Biochemist: The target is the HTH-type transcriptional regulator ImmR from Roseburia: MIRLKELREAKHMSQQAVADVFHVTQQTIFKYEHALAEPDLDVILHMADFFDTSVDYLIGYTDVPFRYEVYPKDSITQSEQRVLEYYRRLSPKVQTLVQALADENQ

The starting minibinder is: PSPAERRRAFRKFKRVLFKLIAGQDIPSPEQERLARRSRRIVAESETLEELKAAVDRLHGEYPEDEPPDLVLALMILVALQEKRMQ

In silico complex, binder last:
């Protein structure tokens, strides 16, 4: 299941508003959010860019919503590693709040 | 960014932090005191550098225990803002 609903709601967008951005119907967004259909790779890449997140977060492969250029690896600075560690320790409610505020501050 | 742009960005960022603090559940007097202290830190800081130093000091008060969610959230948002201003 992709995290489309979570990311959409963090931006305070309706399904129709997201559908307009990605040139699909509201029904298609509904299907993506309920795992009744999967977006193709092109749409997934555009969604990750639009929501300023990683593909891995969007498809549920990581718990970290912030785009730090790729995945946690040797190239991640010590500061970025601390951000990841702190985010994982937050309660789910505070994680959601932090994500929404980080998006708003962009 | 110019000094004026940095001041404007910092004022916008302070509004974000006030929203963070306002969005916290405050079930105890201890968490209420932390929220008040956090609001004062945000309000009194004039630069991102001053704010970061104050948040780091606040975080340092918990070296043996896990910091409260509010403290971790402040550190996350400050770190993201620092990267944005690079």
């Amino acid at each position: 299941m992709i995290r489309l609903k979570e990311l959409r709601e963090a931006k305070h967008m309706s399904q129709q508003a997201v559908a307009d951005v990605f040139h699909v119907t509201q029904q298609t967004i509904f299907k993506y959010e309920h795992a009744l259909a999967e977006p193709d790779l092109d749409v997934i890449l555009h969604m990750a860019d639009f929501f300023d997140t990683s593909v891995d977060y969007l498809i549920g492969y990581t718990d970290v919503p912030f785009r730090y250029e790729v995945y946690p690896k040797d190239s991640i600075t010590q500061s970025e590693q601390r951000v990841l560690e702190y985010y994982r320790r937050l309660s789910p409610k505070v994680q959601t709040l932090v994500q929404a505020l980080a998006d708003e501050n962009q | 960014p110019s000094p004026a742009e940095r001041r404007r960005a910092f004022r916008k960022f302070k509004r974000v932090l006030f929203k963070l603090i306002a969005g916290q559940d405050i079930p105890s007097p201890e968490q209420e005191r932390l929220a008040r202290r956090s609001r004062r830190i945000v309000a009194e800081s004039e630069t991102l550098e001053e704010l970061k130093a104050a948040v780091d000091r606040l975080h340092g008060e918990y070296p043996e225990d896990e910091p409260p969610d509010l403290v971790l959230a402040l550190m996350i948002l400050v770190a993201l803002q620092e990267k944005r201003m690079q």

Structural biologist: None of these binders has been made or tested; all structures and binding effects are predictions.

Biochemist: Would the Leu20Ile/Ala73Val mutant be a stronger or a weaker candidate than the starting design?

Structural biologist: Much weaker, the predictions say. Leu20, in the binder's first helix, lies against target Leu97 and Leu101, while Ala73, in its fourth, grazes Leu90, Val94 and Val98. The mutant cannot be placed reliably. Both replacements branch close to the backbone, which may spoil a snug fit.

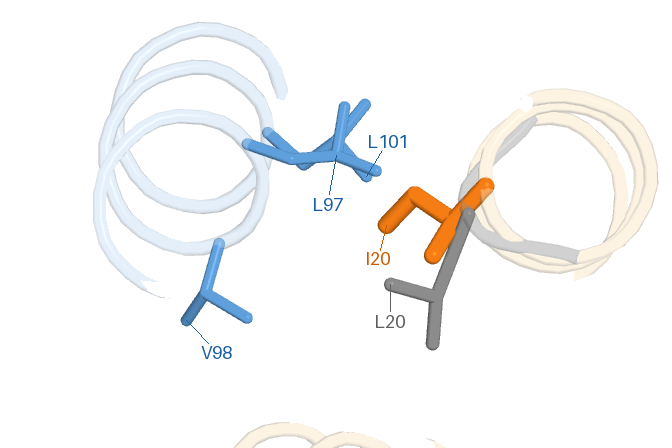
Leu20Ile overlaid on the earlier pose by target Leu97, Val98 and Leu101, with the old side chain gray, the new orange and the target blue. In every panel, a dashed line is a polar contact in that particular model; only those that persist from model to model count as bonds in the text.

Biochemist: Before I order Leu20Pro/Asp25Ser, does it hurt binding?

Structural biologist: Yes, predicted binding suffers badly, and no dependable pose emerges. Proline probably disrupts the first helix, and serine lacks the charge for the salt bridge from binder loop residue Asp25 to target Lys93.

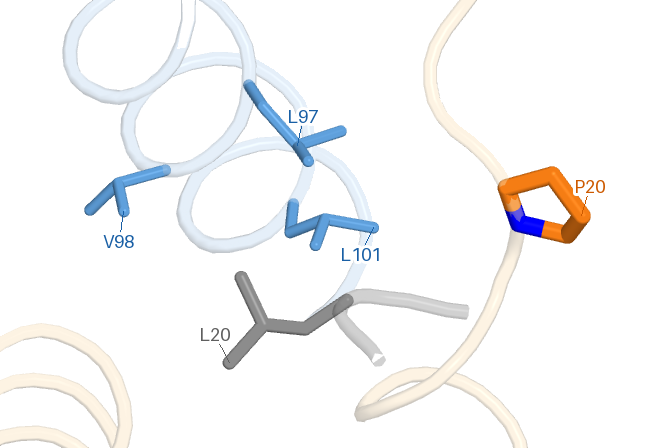
Leu20Pro overlaid on the earlier pose, beside target Leu97, Val98 and Leu101.

Biochemist: True or false: Lys12Leu/Leu20Tyr/Arg84Asn changes binding very little.

Structural biologist: False; predicted binding deteriorates sharply. Binder Lys12 and Arg84 only brush the target around Asn105, so I suspect the bulky, partly polar tyrosine replacing Leu20. With the pose uncertain and the mutations combined, that remains an inference.

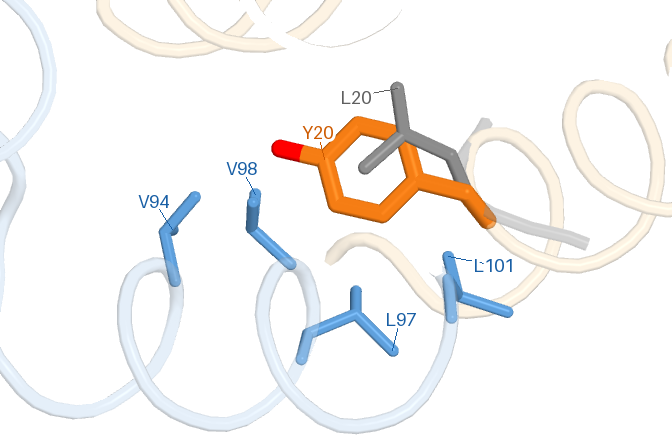
Leu20Tyr overlaid on the earlier pose, near target Val94, Leu97 and Leu101.

Biochemist: Does Phe13Leu/Asp69Glu weaken the interaction?

Structural biologist: No, the modelled interaction tightens, and this becomes the running best. In the fourth helix, Glu69 keeps the aspartate's hydrogen bonds to target Ser91 and its backbone, and its longer chain now rests against that serine as well as Leu90 and Val94. Leu13, like the phenylalanine, only skims target Asn105. Nearby, binder Lys12 and Val16 gain contacts with Glu104, although binder Ile76 and Leu80 leave Phe66. Either mutation could be responsible.

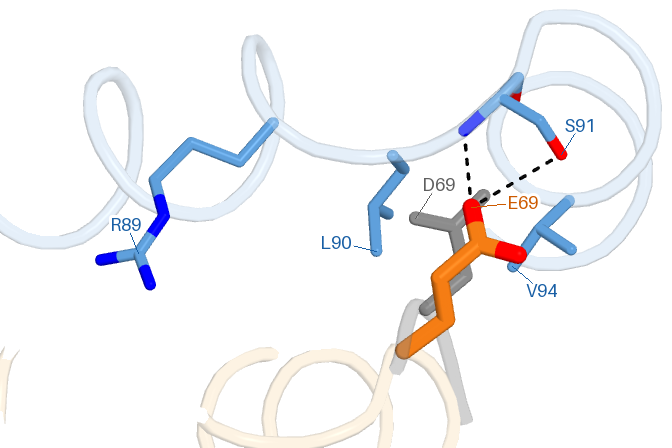
Asp69Glu beside target Arg89, Leu90, Ser91 and Val94.

Biochemist: True or false: relative to the running best, Glu64Lys/Glu66Met/Arg84Leu would favor binding.

Structural biologist: False; it is predicted to disfavor binding strongly, leaving no credible pose. The binder's loop glutamates sit near target Arg89, so removing their negative charges and adding a positive one may repel it. Leucine also cannot make the hydrogen bond that binder Arg84 donates to the backbone of target Ala102.

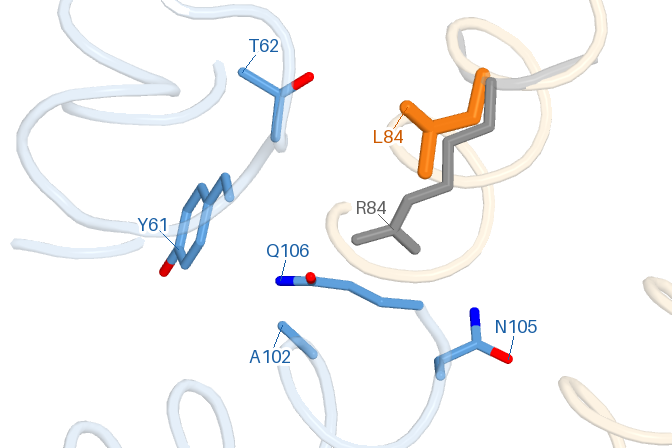
Arg84Leu overlaid on the earlier pose, near target Ala102, Asn105 and Gln106.

Biochemist: In deciding what to keep, should I expect Ile76Glu/Leu80Arg to bind worse than the running best?

Structural biologist: Yes, far worse by prediction. In the fourth helix, Ile76 nestles against target Tyr86 and Tyr87, and Leu80 lightly touches Ala102. The mutant has no trustworthy pose, plausibly because charged groups are costly to bury against such a hydrophobic surface.

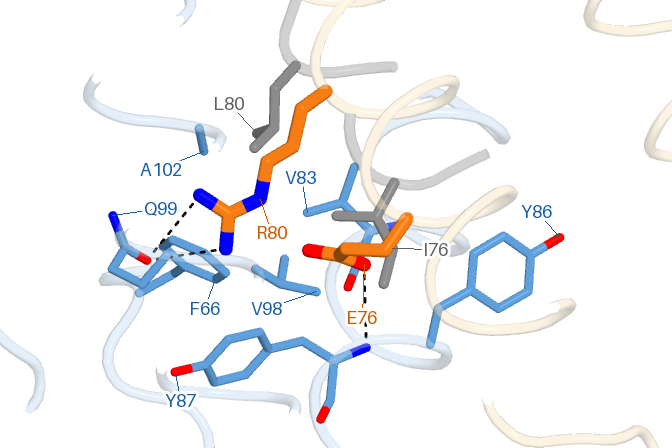
Ile76Glu/Leu80Arg among target residues including Tyr86, Tyr87 and Ala102.

Biochemist: Is Ile76Tyr/Leu77Phe a stronger or a weaker candidate?

Structural biologist: Considerably weaker, as modelled. Tyr76 keeps target Tyr87 but exchanges Tyr86 for Val83 and Val98. Phe77 adds Val98 to the leucine's partners, Leu101 and Ala102. Binder Ala79 gains contacts too, but Leu72 loses target Tyr86 and Val16 loses Glu104. The rings may force the helices out of their preferred fit.

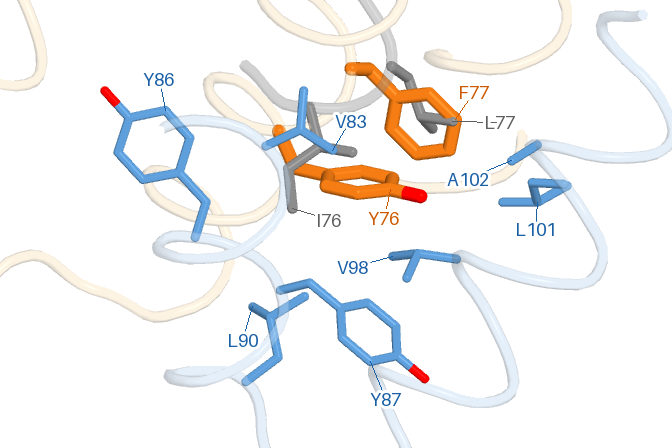
Ile76Tyr/Leu77Phe with target Val83, Tyr86, Tyr87, Val98 and Leu101.

Biochemist: Before Glu64Asp/Asp65Gln/Pro67Val goes on the order sheet, does it hurt binding?

Structural biologist: No, it is predicted to help, and becomes the running best. All three sit in the binder loop facing target Arg89. Glu64 only grazed that arginine, whereas Asp64 forms a salt bridge and a backbone hydrogen bond with it. Position 65 gives up its own backbone bond, position 67 stays peripheral, and binder Glu69 loses some packing around Ser91. A better-placed negative charge may explain the gain, though it is never tried alone.

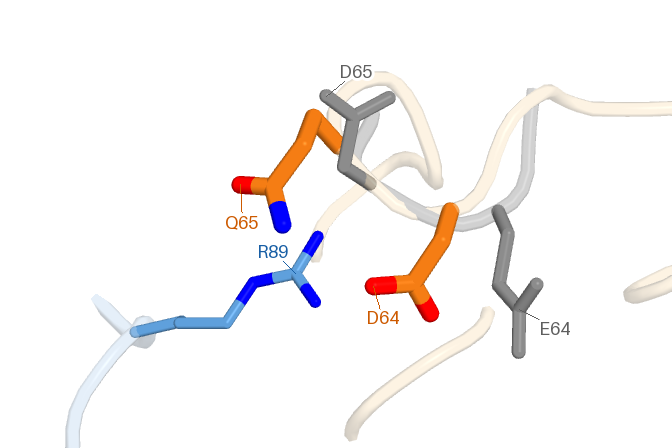
Glu64Asp and Asp65Gln beside target Arg89.

Biochemist: True or false: Ala79Ile/Lys83Met makes very little difference to binding.

Structural biologist: False; computed binding improves, making this the running best. In the fourth helix, Ala79 scarcely reached the target, but Ile79 fits against its Ser79, Arg82, Val83 and Tyr86. Binder Lys83 touched target Tyr71 and hydrogen-bonded to Ser75; Met83 lies against Ser79 and Glu80 instead. Binder Leu80 also gains target Val83. Together they seem to extend the hydrophobic face over underused surface.

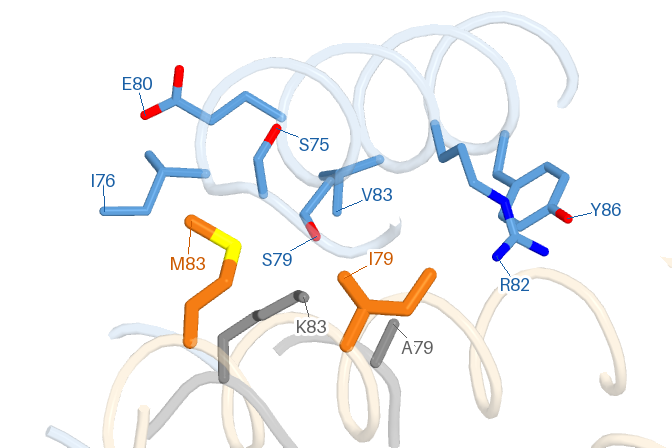
Ala79Ile/Lys83Met with target Ser75, Ser79, Glu80, Arg82, Val83 and Tyr86.

Biochemist: Does His59Tyr/Leu77Ala weaken the interaction?

Structural biologist: Yes, greatly, in the prediction. His59, in the binder's third helix, hydrogen-bonds to target Tyr86, whereas tyrosine merely leans on it. Leu77 covers target Leu101 and Ala102, but alanine makes no lasting contact and probably leaves a cavity. Either loss could matter.

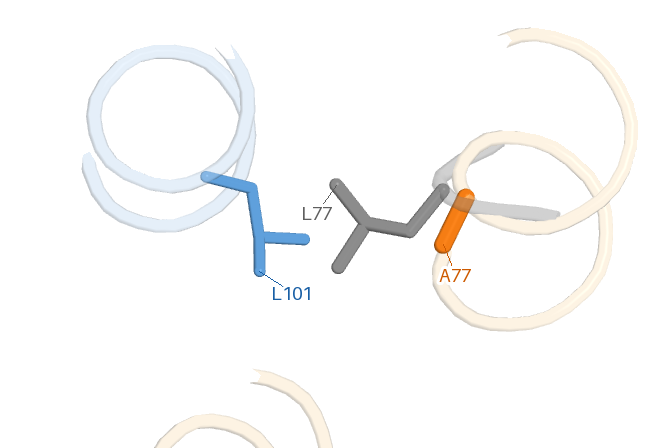
Leu77Ala near target Leu101, with the old binder overlaid on the new pose.

Biochemist: True or false: Leu20Ala/Ala73Glu would favor binding.

Structural biologist: False; it should strongly disfavor binding, and the modelled pose is unreliable. Alanine at 20 is likely too short to cover target Leu97 and Leu101, while glutamate at 73 would bring a charge to the nonpolar Leu90, Val94 and Val98.

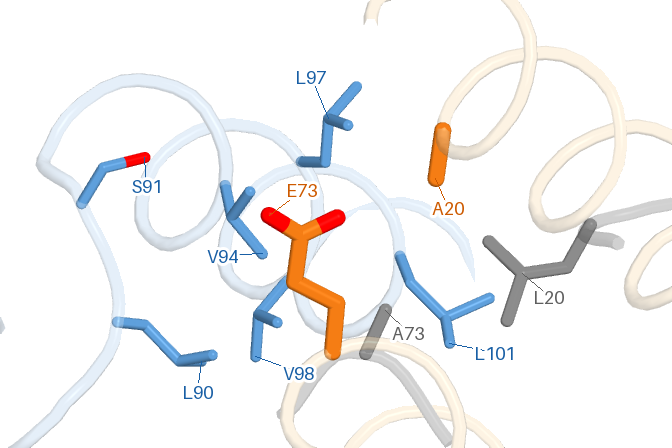
Leu20Ala/Ala73Glu with target Leu90, Val94, Leu97, Val98 and Leu101.

Biochemist: Should Lys19Met/Glu69His bind worse than the running best?

Structural biologist: Yes, it is expected to bind worse. In the first helix, Met19 keeps target Leu101 but loses the lysine's salt bridge to Glu104, and binder Val16 leaves Glu104 too. His69 trades the hydrogen bonds to target Ser91 and the contact with Val94 for a bond to Arg89's backbone and packing against Leu90 and Ser91. Apparently these do not repay the lost polar pairings.

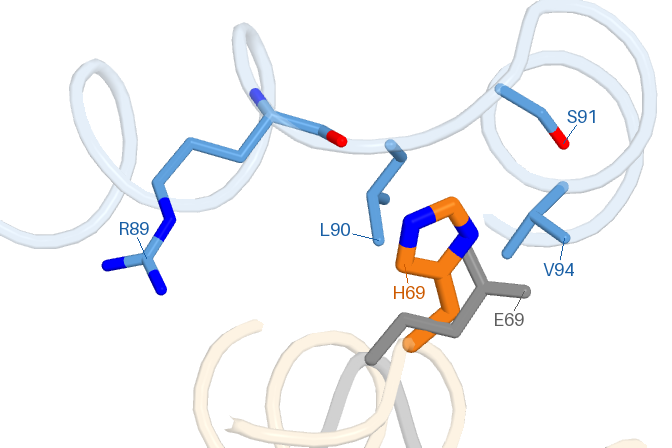
Glu69His beside target Arg89, Leu90, Ser91 and Val94.

Biochemist: Would Leu20Trp/Ile76Phe/Gln81Thr be stronger or weaker?

Structural biologist: Much weaker, the predictions suggest. Trp20 reaches further, adding target Val94 and Val98. Phe76 keeps Tyr87 but swaps Tyr86 and Leu90 for Phe66, Val83 and Val98, while Thr81 preserves the glutamine's hydrogen bond to Asn105. Binder Asp56 gains a salt bridge to target Arg82, yet Lys12, Val16 and Lys19 all lose target Glu104. The bulky rings may displace the first helix.

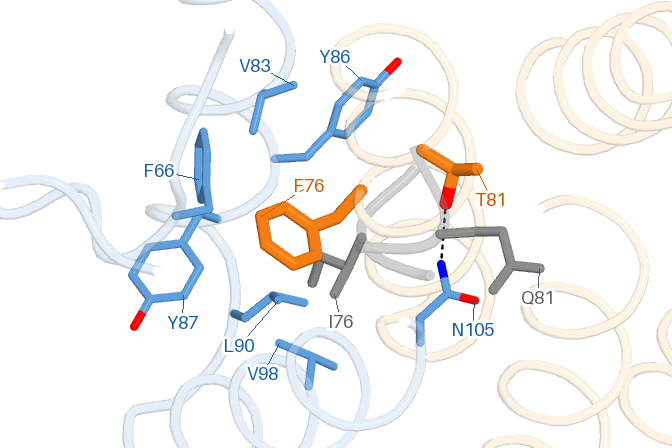
Ile76Phe and Gln81Thr with target Phe66, Val83, Tyr87, Val98 and Asn105.

Biochemist: Before I order Leu20Lys/Met83Leu, does binding suffer?

Structural biologist: Yes, severely by prediction, with no convincing pose. Lysine would put a charge against target Leu97 and Leu101. That seems a likelier cause than the conservative change at binder Met83, beside target Ser79 and Glu80, but I cannot separate them.

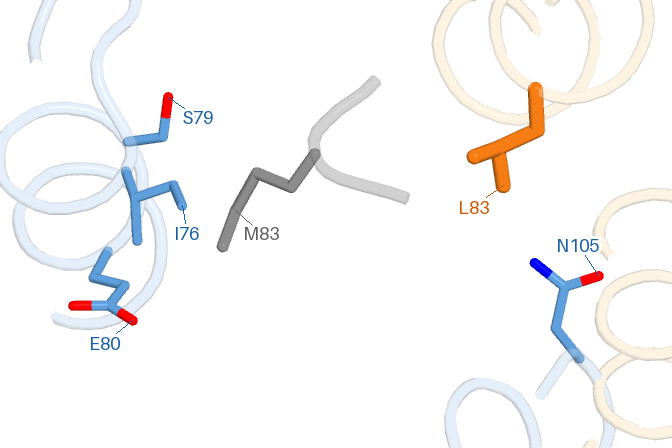
Met83Leu overlaid on the earlier pose, near target Ile76, Ser79 and Glu80.

Biochemist: True or false: Leu13His/Asp25Tyr/Met83Arg changes binding very little.

Structural biologist: False; predicted binding falls steeply, and the binder cannot be placed with confidence. Tyrosine cannot keep Asp25's salt bridge to target Lys93. Arginine at 83 might pair with target Glu80, but nothing shows that it does. Binder Leu13 hardly meets the target, so histidine there might instead disturb the binder's own packing.

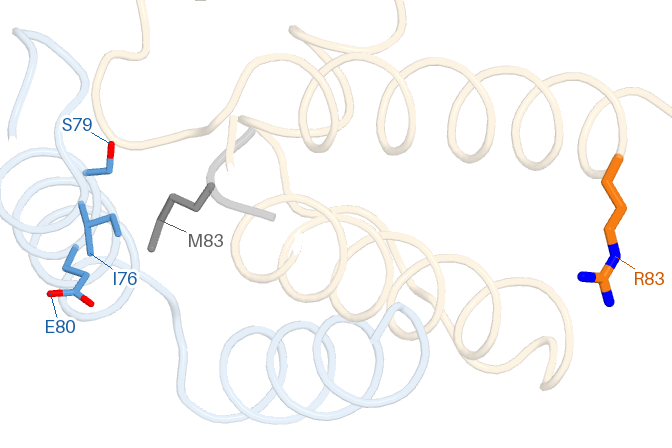
Met83Arg overlaid on the earlier pose, near target Ile76, Ser79 and Glu80.

Biochemist: Does Lys12Asn/Leu20Tyr/Val67Thr weaken the interaction?

Structural biologist: Yes, the computed interaction weakens greatly. Asn12 loses the lysine's hydrogen bonds to the backbone of target Glu104 and Gln106. Tyr20 adds target Val94, and Thr67 still only brushes Arg89. Despite some gains elsewhere, binder Val16 and Lys19 lose target Glu104, and Asp25 loses Lys93. As with tryptophan, a ring at 20 may shift the first helix.

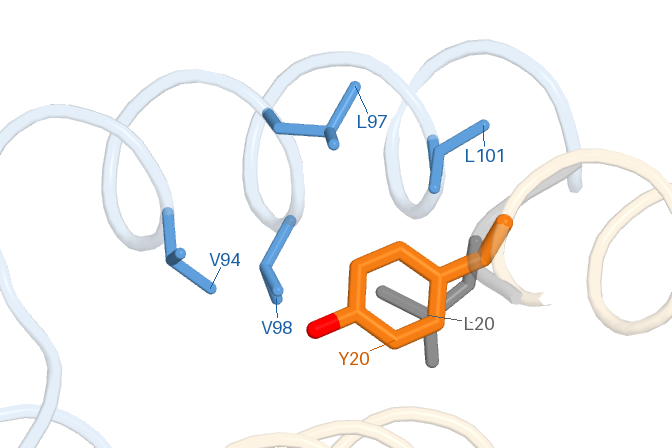
Leu20Tyr with target Val94, Leu97, Val98 and Leu101.

Biochemist: Which design is best overall?

Structural biologist: The one combining Phe13Leu/Asp69Glu, Glu64Asp/Asp65Gln/Pro67Val and Ala79Ile/Lys83Met. It is predicted to bind far better than the start, with a confidently modelled interface: PSPAERRRAFRKLKRVLFKLIAGQDIPSPEQERLARRSRRIVAESETLEELKAAVDRLHGEYPDQEVPELVLALMILVILQEMRMQ

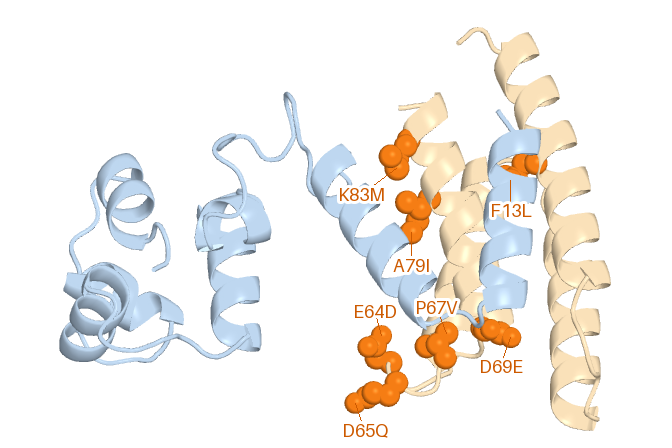
The final complex, with the target pale blue, the binder pale orange and side chains that differ from the start as orange spheres.

Biochemist: What does this target want from a binder?

Structural biologist: The predictions favor medium-sized hydrophobic side chains along its C-terminal helices. Binder Val16, Leu20 and Leu77 gather around target Leu101, while Leu72, Met75, Ile76 and Ile79 surround Tyr86. Leu80 and Met83 extend that face toward target Val83 and Glu80.

Around this core, they favor matched polar partners: binder Lys19 with target Glu104, Asp25 with Lys93, Asp64 with Arg89, Glu69 with Ser91, His59 with Tyr86, and Lys12, Gln81 and Arg84 with the end of the target chain.

Since mutations always come in groups, individual preferences are inferred. Still, every mutant that replaces binder Leu20, Ala73, Ile76 or Leu77 fares far worse. The predictions favor keeping those residues and avoiding charges, aromatic bulk or cavities in the core, adding size only where there appears to be room, as at binder position 79.